How do you grip a patch of protein that is greasy in one place and polar right next door? This site on a NUDIX domain-containing protein from Actinomycetes offers a tyrosine, a cysteine and an aspartate on one loop, a proline on a helix, and strands carrying methionine, histidine and arginine. A binder has to suit them all at once. Every structure and binding outcome here is a computed prediction, and none comes from an assay.

The target: MPERYRSIVDVHVILFRHGKILLLERQGTGYCDGMPHLPSGHLEEGEPADRAAVREVREETGVEVHPGLLRLVATVHHRQGADLARLGLFFLAEEWSGEPVNAEPHKCGKLLWADPDLLPSTTIPYPAAGIRAWRTGRAFTAHAWPDS

The starting minibinder, 70 residues long: NSGLSDREQLEMIANSPEATEEQKEIIAMLLDLVREKEEGTGSMTEAQIHAYVQRAVTVFRQDVREARQQ

Predicted starting complex, target first:
Amino acid sequence: MPERYRSIVDVHVILFRHGKILLLERQGTGYCDGMPHLPSGHLEEGEPADRAAVREVREETGVEVHPGLLRLVATVHHRQGADLARLGLFFLAEEWSGEPVNAEPHKCGKLLWADPDLLPSTTIPYPAAGIRAWRTGRAFTAHAWPDS
Amino acid sequence: NSGLSDREQLEMIANSPEATEEQKEIIAMLLDLVREKEEGTGSMTEAQIHAYVQRAVTVFRQDVREARQQ
Repeated sequence: MPERYRSIVDVHVILFRHGKILLLERQGTGYCDGMPHLPSGHLEEGEPADRAAVREVREETGVEVHPGLLRLVATVHHRQGADLARLGLFFLAEEWSGEPVNAEPHKCGKLLWADPDLLPSTTIPYPAAGIRAWRTGRAFTAHAWPDS
Repeated sequence: NSGLSDREQLEMIANSPEATEEQKEIIAMLLDLVREKEEGTGSMTEAQIHAYVQRAVTVFRQDVREARQQ
């Protein structure tokens, strides 16, 4: 029986309010500390991607987003190396319950609201590519592939 | 580090049998920064990118030492 190619899927949540989006500053990992990124995580076995997005944003910020209010606005196919790639699903939420808090202070230094068209210069490139795809109306883009 | 560019050091970690899958994912984020520097498309300075790479190399070496002590 031939083995099927498998790829990681991750989910990213863009919380958009008053013309700005919520970013999380990495902390405590030693790697990329201080660099902003989106609430995000891997898709887990046994769950659909919209529920994974709700789970990740709740775990990281404490807000509750109804899955029916999520809109998929971009998919980024990110190459991580010769043998690894992932599909990133970028969901937009414009309404939610609760106010965002730093719910994982050992992994996050602070929350910040940023203009999606003028991101902090230190934003991690992968989530920045997804935000840019959303803002330019590109439903799919490849990131970090040869000849890109 | 007198023999290896930032890219070469990151690639050594990415190919290391001692690197976890999580560490390899993070190294890919740093390789994106190096690529942006090489292409002239990013906003970070060369010195800022180098500092992030050197911190990651240092942390990785520490992680390997701690794992070997178990």

The binder meets the site mainly through its second and third helices. Helix 2 runs past the target's H42, R86, H78 and P125, while helix 3 lies along the target's loop from G30 to D33. Each design makes a swap or two in the incumbent, the best design so far, and is judged against it. Target residues are always identified as such, and all others belong to the binder.

If E25L and F60L are made together, binding to the target is likely to be poorer. E25, on helix 2, forms a salt bridge with the target's R86 and a hydrogen bond to its H42, while F60 on helix 3 only grazes target Y31. Leucine can make neither polar interaction, which is a plausible cost. But the variant cannot be placed reliably on the target, and the two swaps are not tested separately.

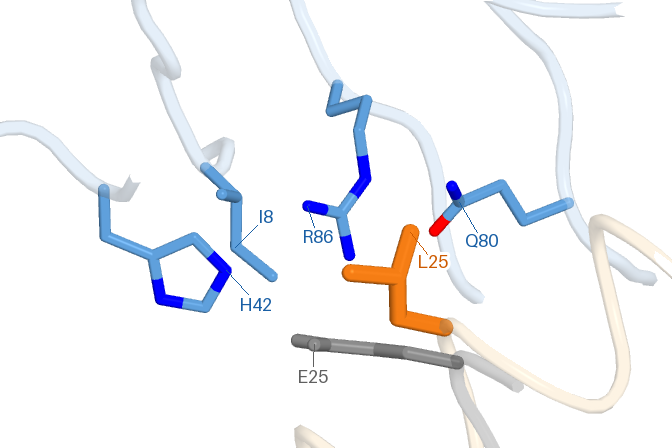
The E25L swap near target I8, H42, Q80 and R86, with the old side chain in gray, the new one in orange and the target's residues in blue. Dashes in these pictures mark polar contacts in a single prediction; the text goes by what most predictions agree on, which may be fewer bonds.

Against the target, the D32Q variant is predicted to perform on par with the incumbent. D32, on helix 2, hydrogen-bonds to target H78 and rests against target P125. The longer, neutral glutamine gives up both and reaches the target's A144. Elsewhere, E25 loses its hydrogen bond while Q23, E25 and M29 pick up packing. The gains and losses may simply cancel, and D32 stays.

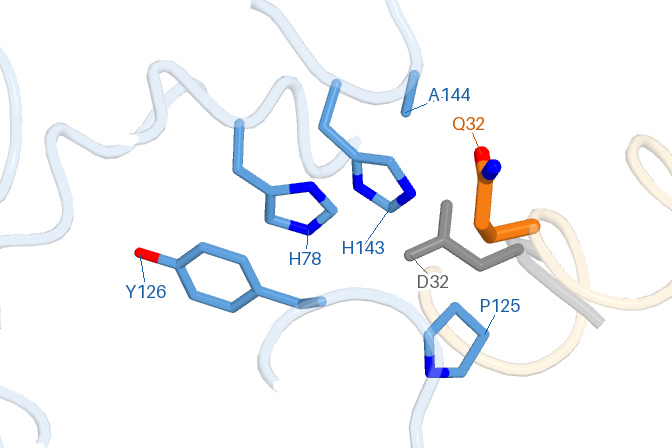
D32Q among the target's H78, P125, H143 and A144.

Honestly, the A56M mutant looks like a big step backward in the prediction. A56 sits on helix 3 with its lone methyl group against target Y31. With methionine there, no trustworthy bound arrangement emerges. A reasonable inference is that the helix runs too close to the target's loop to admit a long side chain.

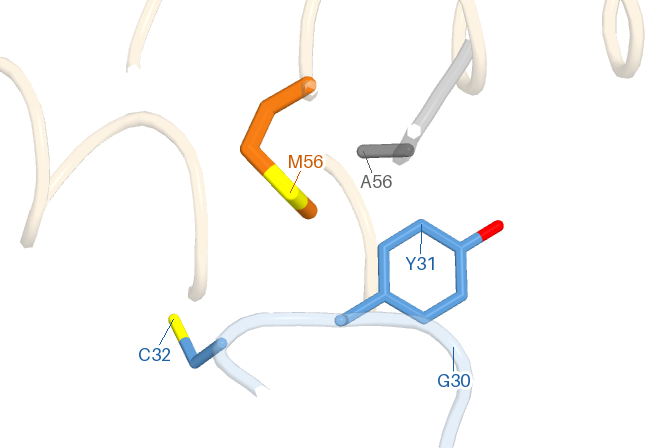
A56M beside the target's G30, Y31 and C32.

With L33V, binding to the target is expected to be better. L33, on helix 2, touches the target's M35 and P125, and the shorter valine keeps only the proline. Meanwhile M29 gains contact with target R26, and F60 settles against target Y31. Trimming this side chain may let the surrounding surface seat more comfortably while keeping a nonpolar partner for the proline ring. This design becomes the incumbent.

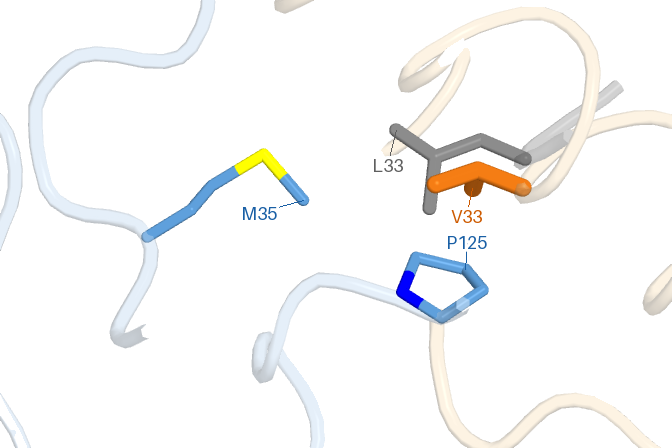
L33V with the target's M35 and P125.

The V59I variant is predicted to perform about as well as the new incumbent. On helix 3, valine and isoleucine both lie against the target's G30 and Y31. They are similar branched, nonpolar residues, and the extra carbon finds no new partner, so the swap is not kept.

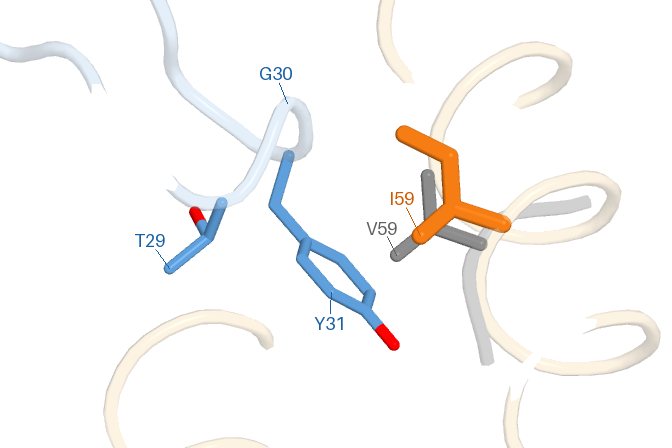
V59I alongside target T29, G30 and Y31.

The A56Y mutant looks like a major setback for modelled binding. Tyrosine still touches target Y31, as alanine does, but I27 loses its contact with that residue and V59 comes away from target G30. The ring probably wedges its neighbors off the loop. Together with A56M, this suggests that position 56 has very little room.

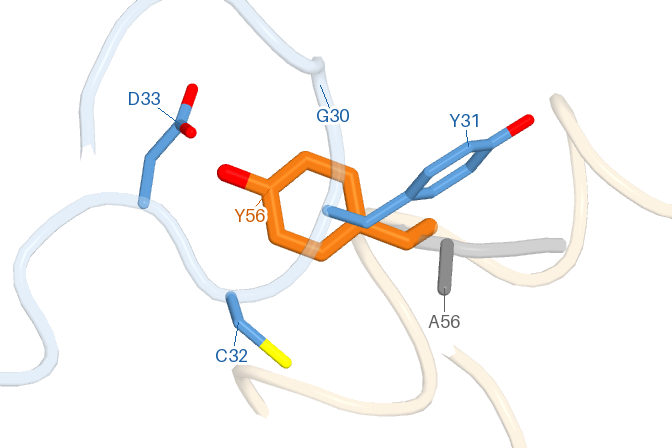
A56Y next to the target's loop from G30 to D33.

If A28G is made, binding is likely to improve. A28, on helix 2, leans on target Q80, whereas glycine hardly reaches it. The contacts do not explain the gain, and glycine usually makes a helix less stable. Perhaps the methyl group is slightly in the way. G28 joins V33 in the incumbent.

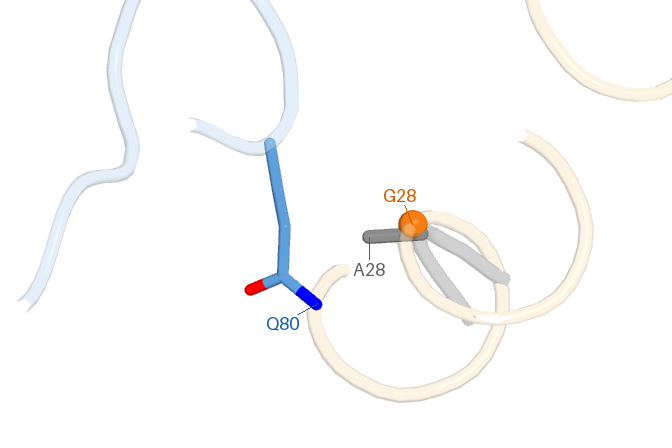
A28G opposite the target's Q80.

Against the target, the S43Y variant is computed to be level with the incumbent. S43 lies in the loop between helices 2 and 3 and touches target S121. The much larger tyrosine has the same partner and adds no other, so its ring seems to have little to do. Serine stays.

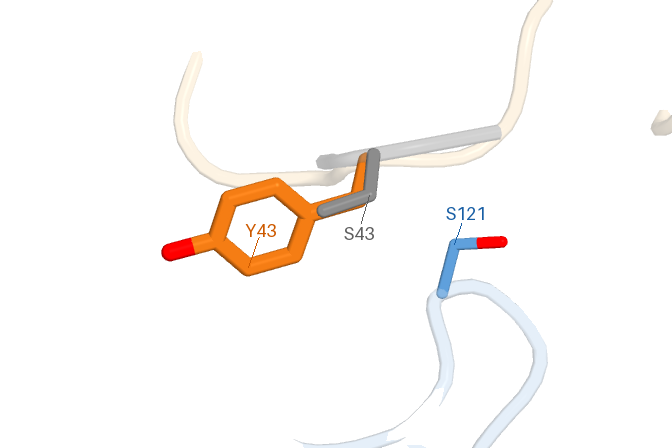
S43Y beside the target's S121.

Honestly, the double mutant D32E and R55G looks like a long step backward in predicted binding. E32 keeps the hydrogen bond to target H78 and the contact with target P125, and even adds a hydrogen bond to target H143. On helix 3, R55 only brushes target G30 and glycine makes no lasting contact, while R35 on helix 2 loses the target's A144. These changes hardly account for so large a drop. Glycine may loosen helix 3, or the longer acid may fit awkwardly, but neither swap can be singled out.

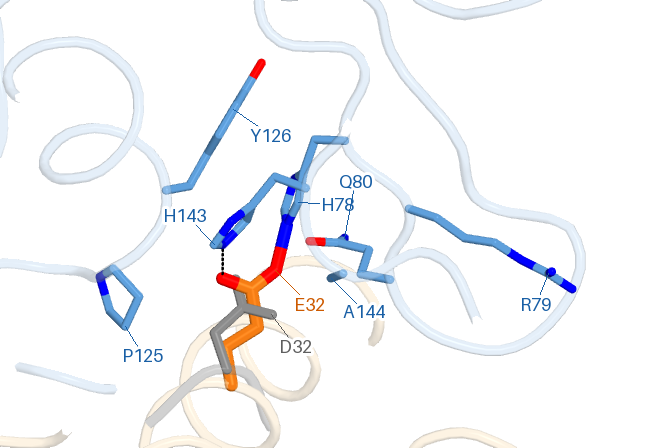
D32E amid the target's H78, P125, H143 and A144.

Make the D63K swap, and binding is expected to be poorer. D63, on helix 3, hydrogen-bonds to target Y31, a natural pairing of a carboxylate with a tyrosine hydroxyl. Lysine's charged tip cannot accept that bond and finds no consistent partner. I26 gains contact with target T29 and E25 loses packing against target R86, but the missing hydrogen bond is the simplest explanation.

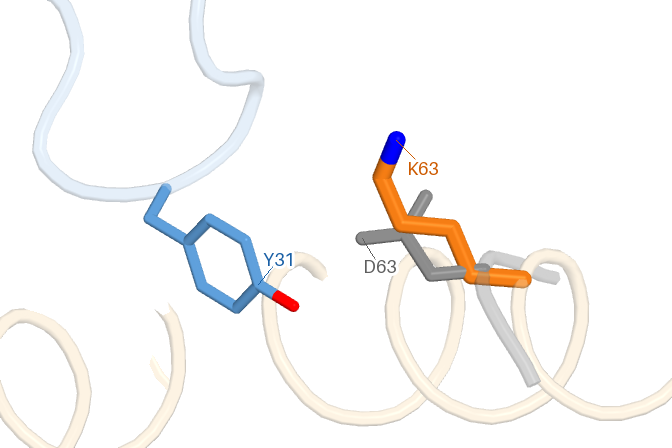
D63K with the target's Y31.

The variant combining M44S and Y52K is predicted to perform far worse than the incumbent. M44, in the binder's loop, rests on target T122, and Y52 on helix 3 covers the target's C32 and M35. The swaps put a small polar group and a charge where there was broad nonpolar surface, and no dependable complex results. Lost hydrophobic packing is a likely cause, though each swap's share is unknown.

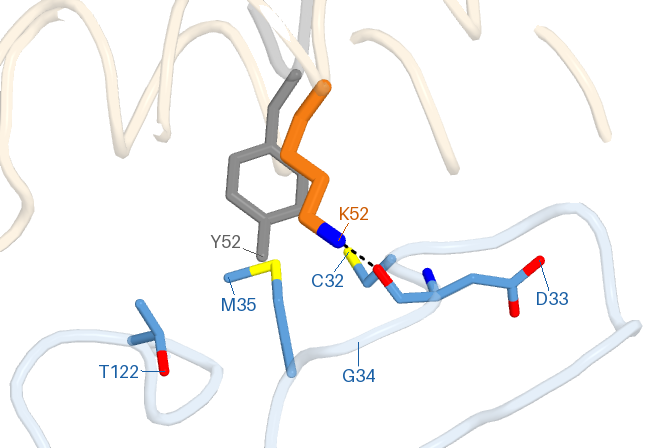
Y52K near target C32, D33, M35 and T122.

The D32N mutant looks like a step backward in the models. Asparagine has nearly the shape of aspartate and keeps both the hydrogen bond to target H78 and the contact with target P125. Farther off, I26 picks up target T29, while E25 loses its hydrogen bond to target H42 and its packing against target R86. Losing the charge near the target's histidines may matter, but it is unlikely to be the whole story, since neutral glutamine is tolerated in the starting design.

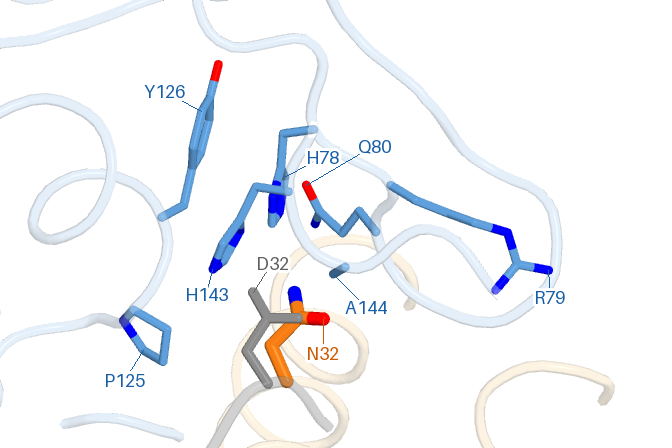
D32N with target H78, P125, Y126 and H143 around it.

If V33W is made, binding is likely to be much poorer. Valine sits against target P125, and with tryptophan in its place the binder has no convincing position on the target. Valine ranks above leucine, and tryptophan far below valine, which points to a tight space best filled by a compact side chain.

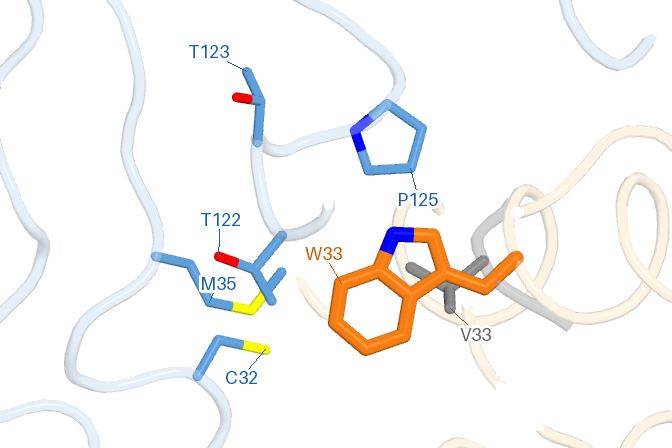
V33W among the target's C32, M35, T122 and P125.

Against the target, the variant carrying R55Q and V59M is predicted to perform better than the incumbent. Both swaps are on helix 3. Where arginine only skims target G30, Q55 nestles against the target's G30 and D33 and hydrogen-bonds to both the backbone and the side chain of that aspartate. An amide suits the job, since it can both donate and accept. M59 keeps valine's partners, target G30 and Y31. Elsewhere, M29 gains target Y126, while S43 leaves target S121 and Y52 leaves target C32. This design alone cannot divide the credit, and both swaps go forward in the new incumbent.

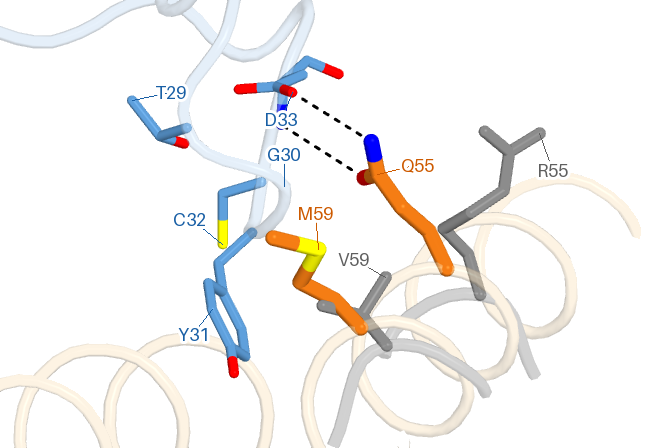
V59M and R55Q along the target's loop from T29 to D33.

Honestly, the I27Y mutant looks like a large loss in computed binding. I27, on helix 2, presses against target Y31, but the bigger tyrosine scarcely meets it. I26 also loses the target's R26 and C32, and M29 loses target Y126. S43 and Y52 regain earlier contacts, which suggests that the binder shifts at the expense of helix 2.

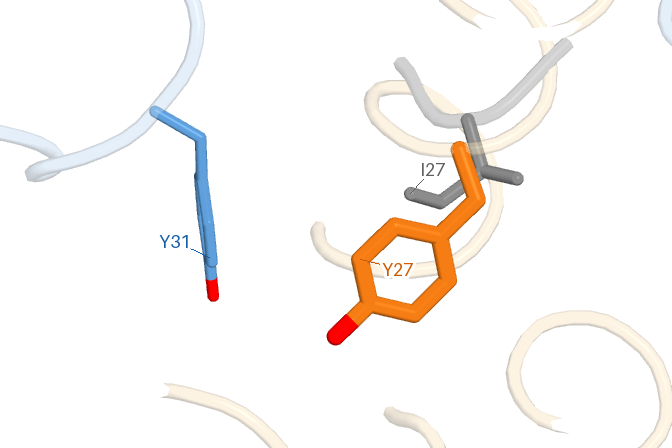
I27Y next to the target's Y31.

With Y52W, binding is expected to be far poorer. In this incumbent Y52 rests on target M35. Tryptophan keeps that contact, adds the target's C32 and T122, and hydrogen-bonds to the backbone of target D33, while S43 returns to target S121. Yet I26 and M29 lose the same partners as with I27Y. The larger ring may improve its own surroundings by levering helix 2 out of place, so a richer local interface can be misleading.

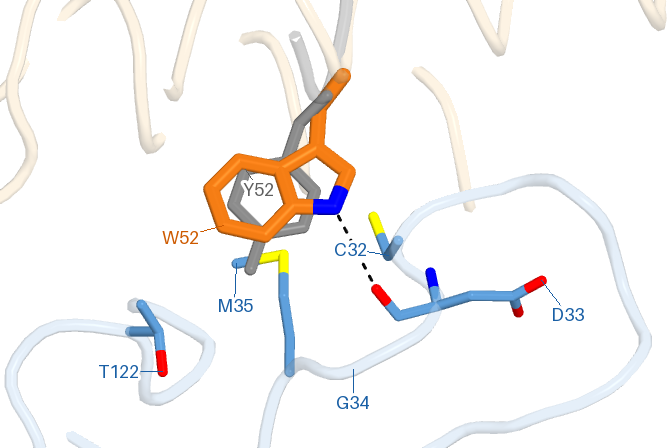
Y52W facing target C32, D33, M35 and T122.

The Y52F variant is predicted to perform on par with the incumbent. Phenylalanine holds on to target M35 and also touches target T122. The hydroxyl therefore seems dispensable here, with the six-membered ring doing the useful work. With no clear gain, Y52 stays.

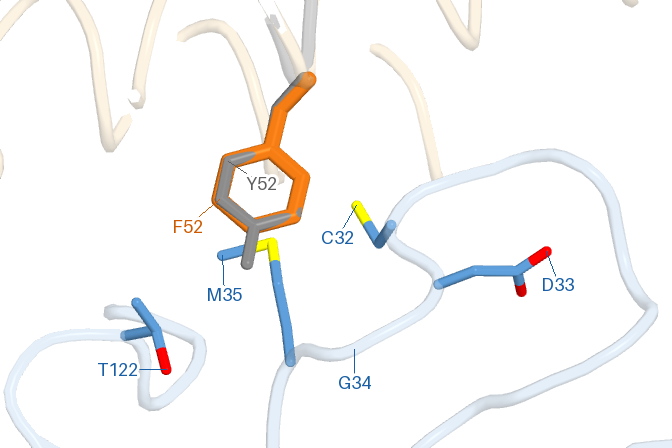
Y52F in the company of target C32, G34, M35 and T122.

The Q55R mutant, which restores the original arginine while keeping M59, looks like a big step backward in the prediction. Arginine makes only glancing contact with the target's G30 and D33, and glutamine's hydrogen bonds disappear. Helix 2 also trades contacts, with M29 leaving target Y126 and D32 losing its bond to target H143. This design isolates Q55 as important, at least alongside M59. A positive charge near an aspartate sounds attractive, but a neutral amide of suitable length apparently fits much better.

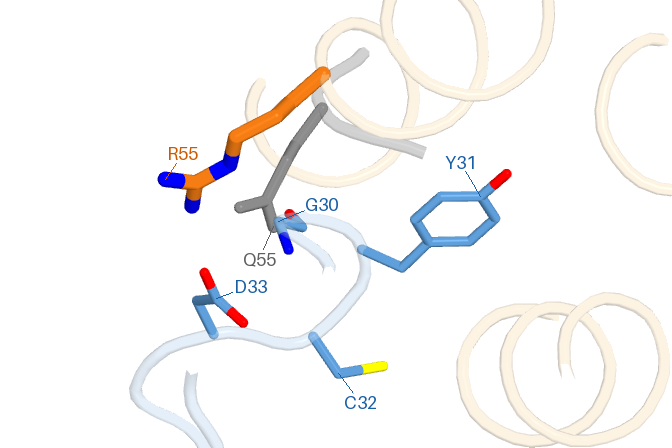
Q55R beside target G30, Y31, C32 and D33.

If Y52H is made, binding to the target is likely to be poorer. Histidine keeps target M35 and adds target C32, and S43 again touches target S121, but Q55 loses its hydrogen bond to the backbone of target D33. A smaller, more polar ring may be a poorer cover for this sulfur-containing patch, and may unsettle the nearby glutamine.

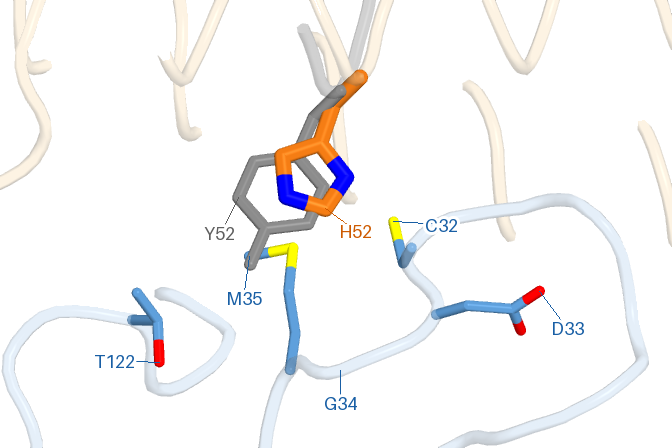
Y52H alongside the target's C32, D33, M35 and T122.

The best design overall carries A28G, L33V, R55Q and V59M. It is predicted to bind far better than the starting design, and its interface is modelled with confidence.

Its sequence: NSGLSDREQLEMIANSPEATEEQKEIIGMLLDVVREKEEGTGSMTEAQIHAYVQQAVTMFRQDVREARQQ

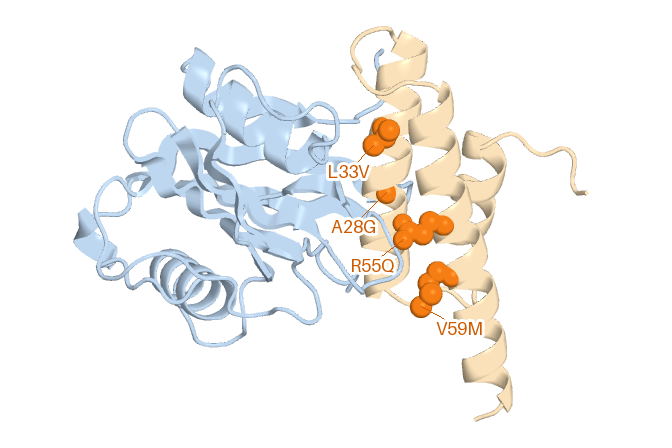
The whole final complex, with the target in pale blue, the binder in pale orange and the side chains that differ from the start as orange spheres.

So what does this target want? The predictions favor a binder that closely surrounds the target's loop from G30 to D33. I26, I27, A56 and M59 gather around target Y31, while Q23, D63 and the backbone of F60 hydrogen-bond to it. Glutamine is favored at 55 for its modelled bonds to target D33. Position 52 does best with tyrosine or phenylalanine over target M35, and position 59 accepts medium-sized nonpolar residues, with no separate evidence that methionine is superior.

Along helix 2, the favored design keeps E25 facing the target's H42 and R86, D32 facing its H78 and H143, and M29 against its I124 and Y126. Small residues rank best at two places on this helix: glycine at 28, and valine at 33 against target P125.

Above all, the predictions argue against excess bulk: methionine or tyrosine at 56, tryptophan at 33 or 52, and tyrosine at 27. They also disfavor arginine at 55, lysine at 63, asparagine at 32 and histidine at 52. What they reward is compact nonpolar side chains where the surfaces come close, and polar groups with the reach to meet their partners without displacing their neighbors.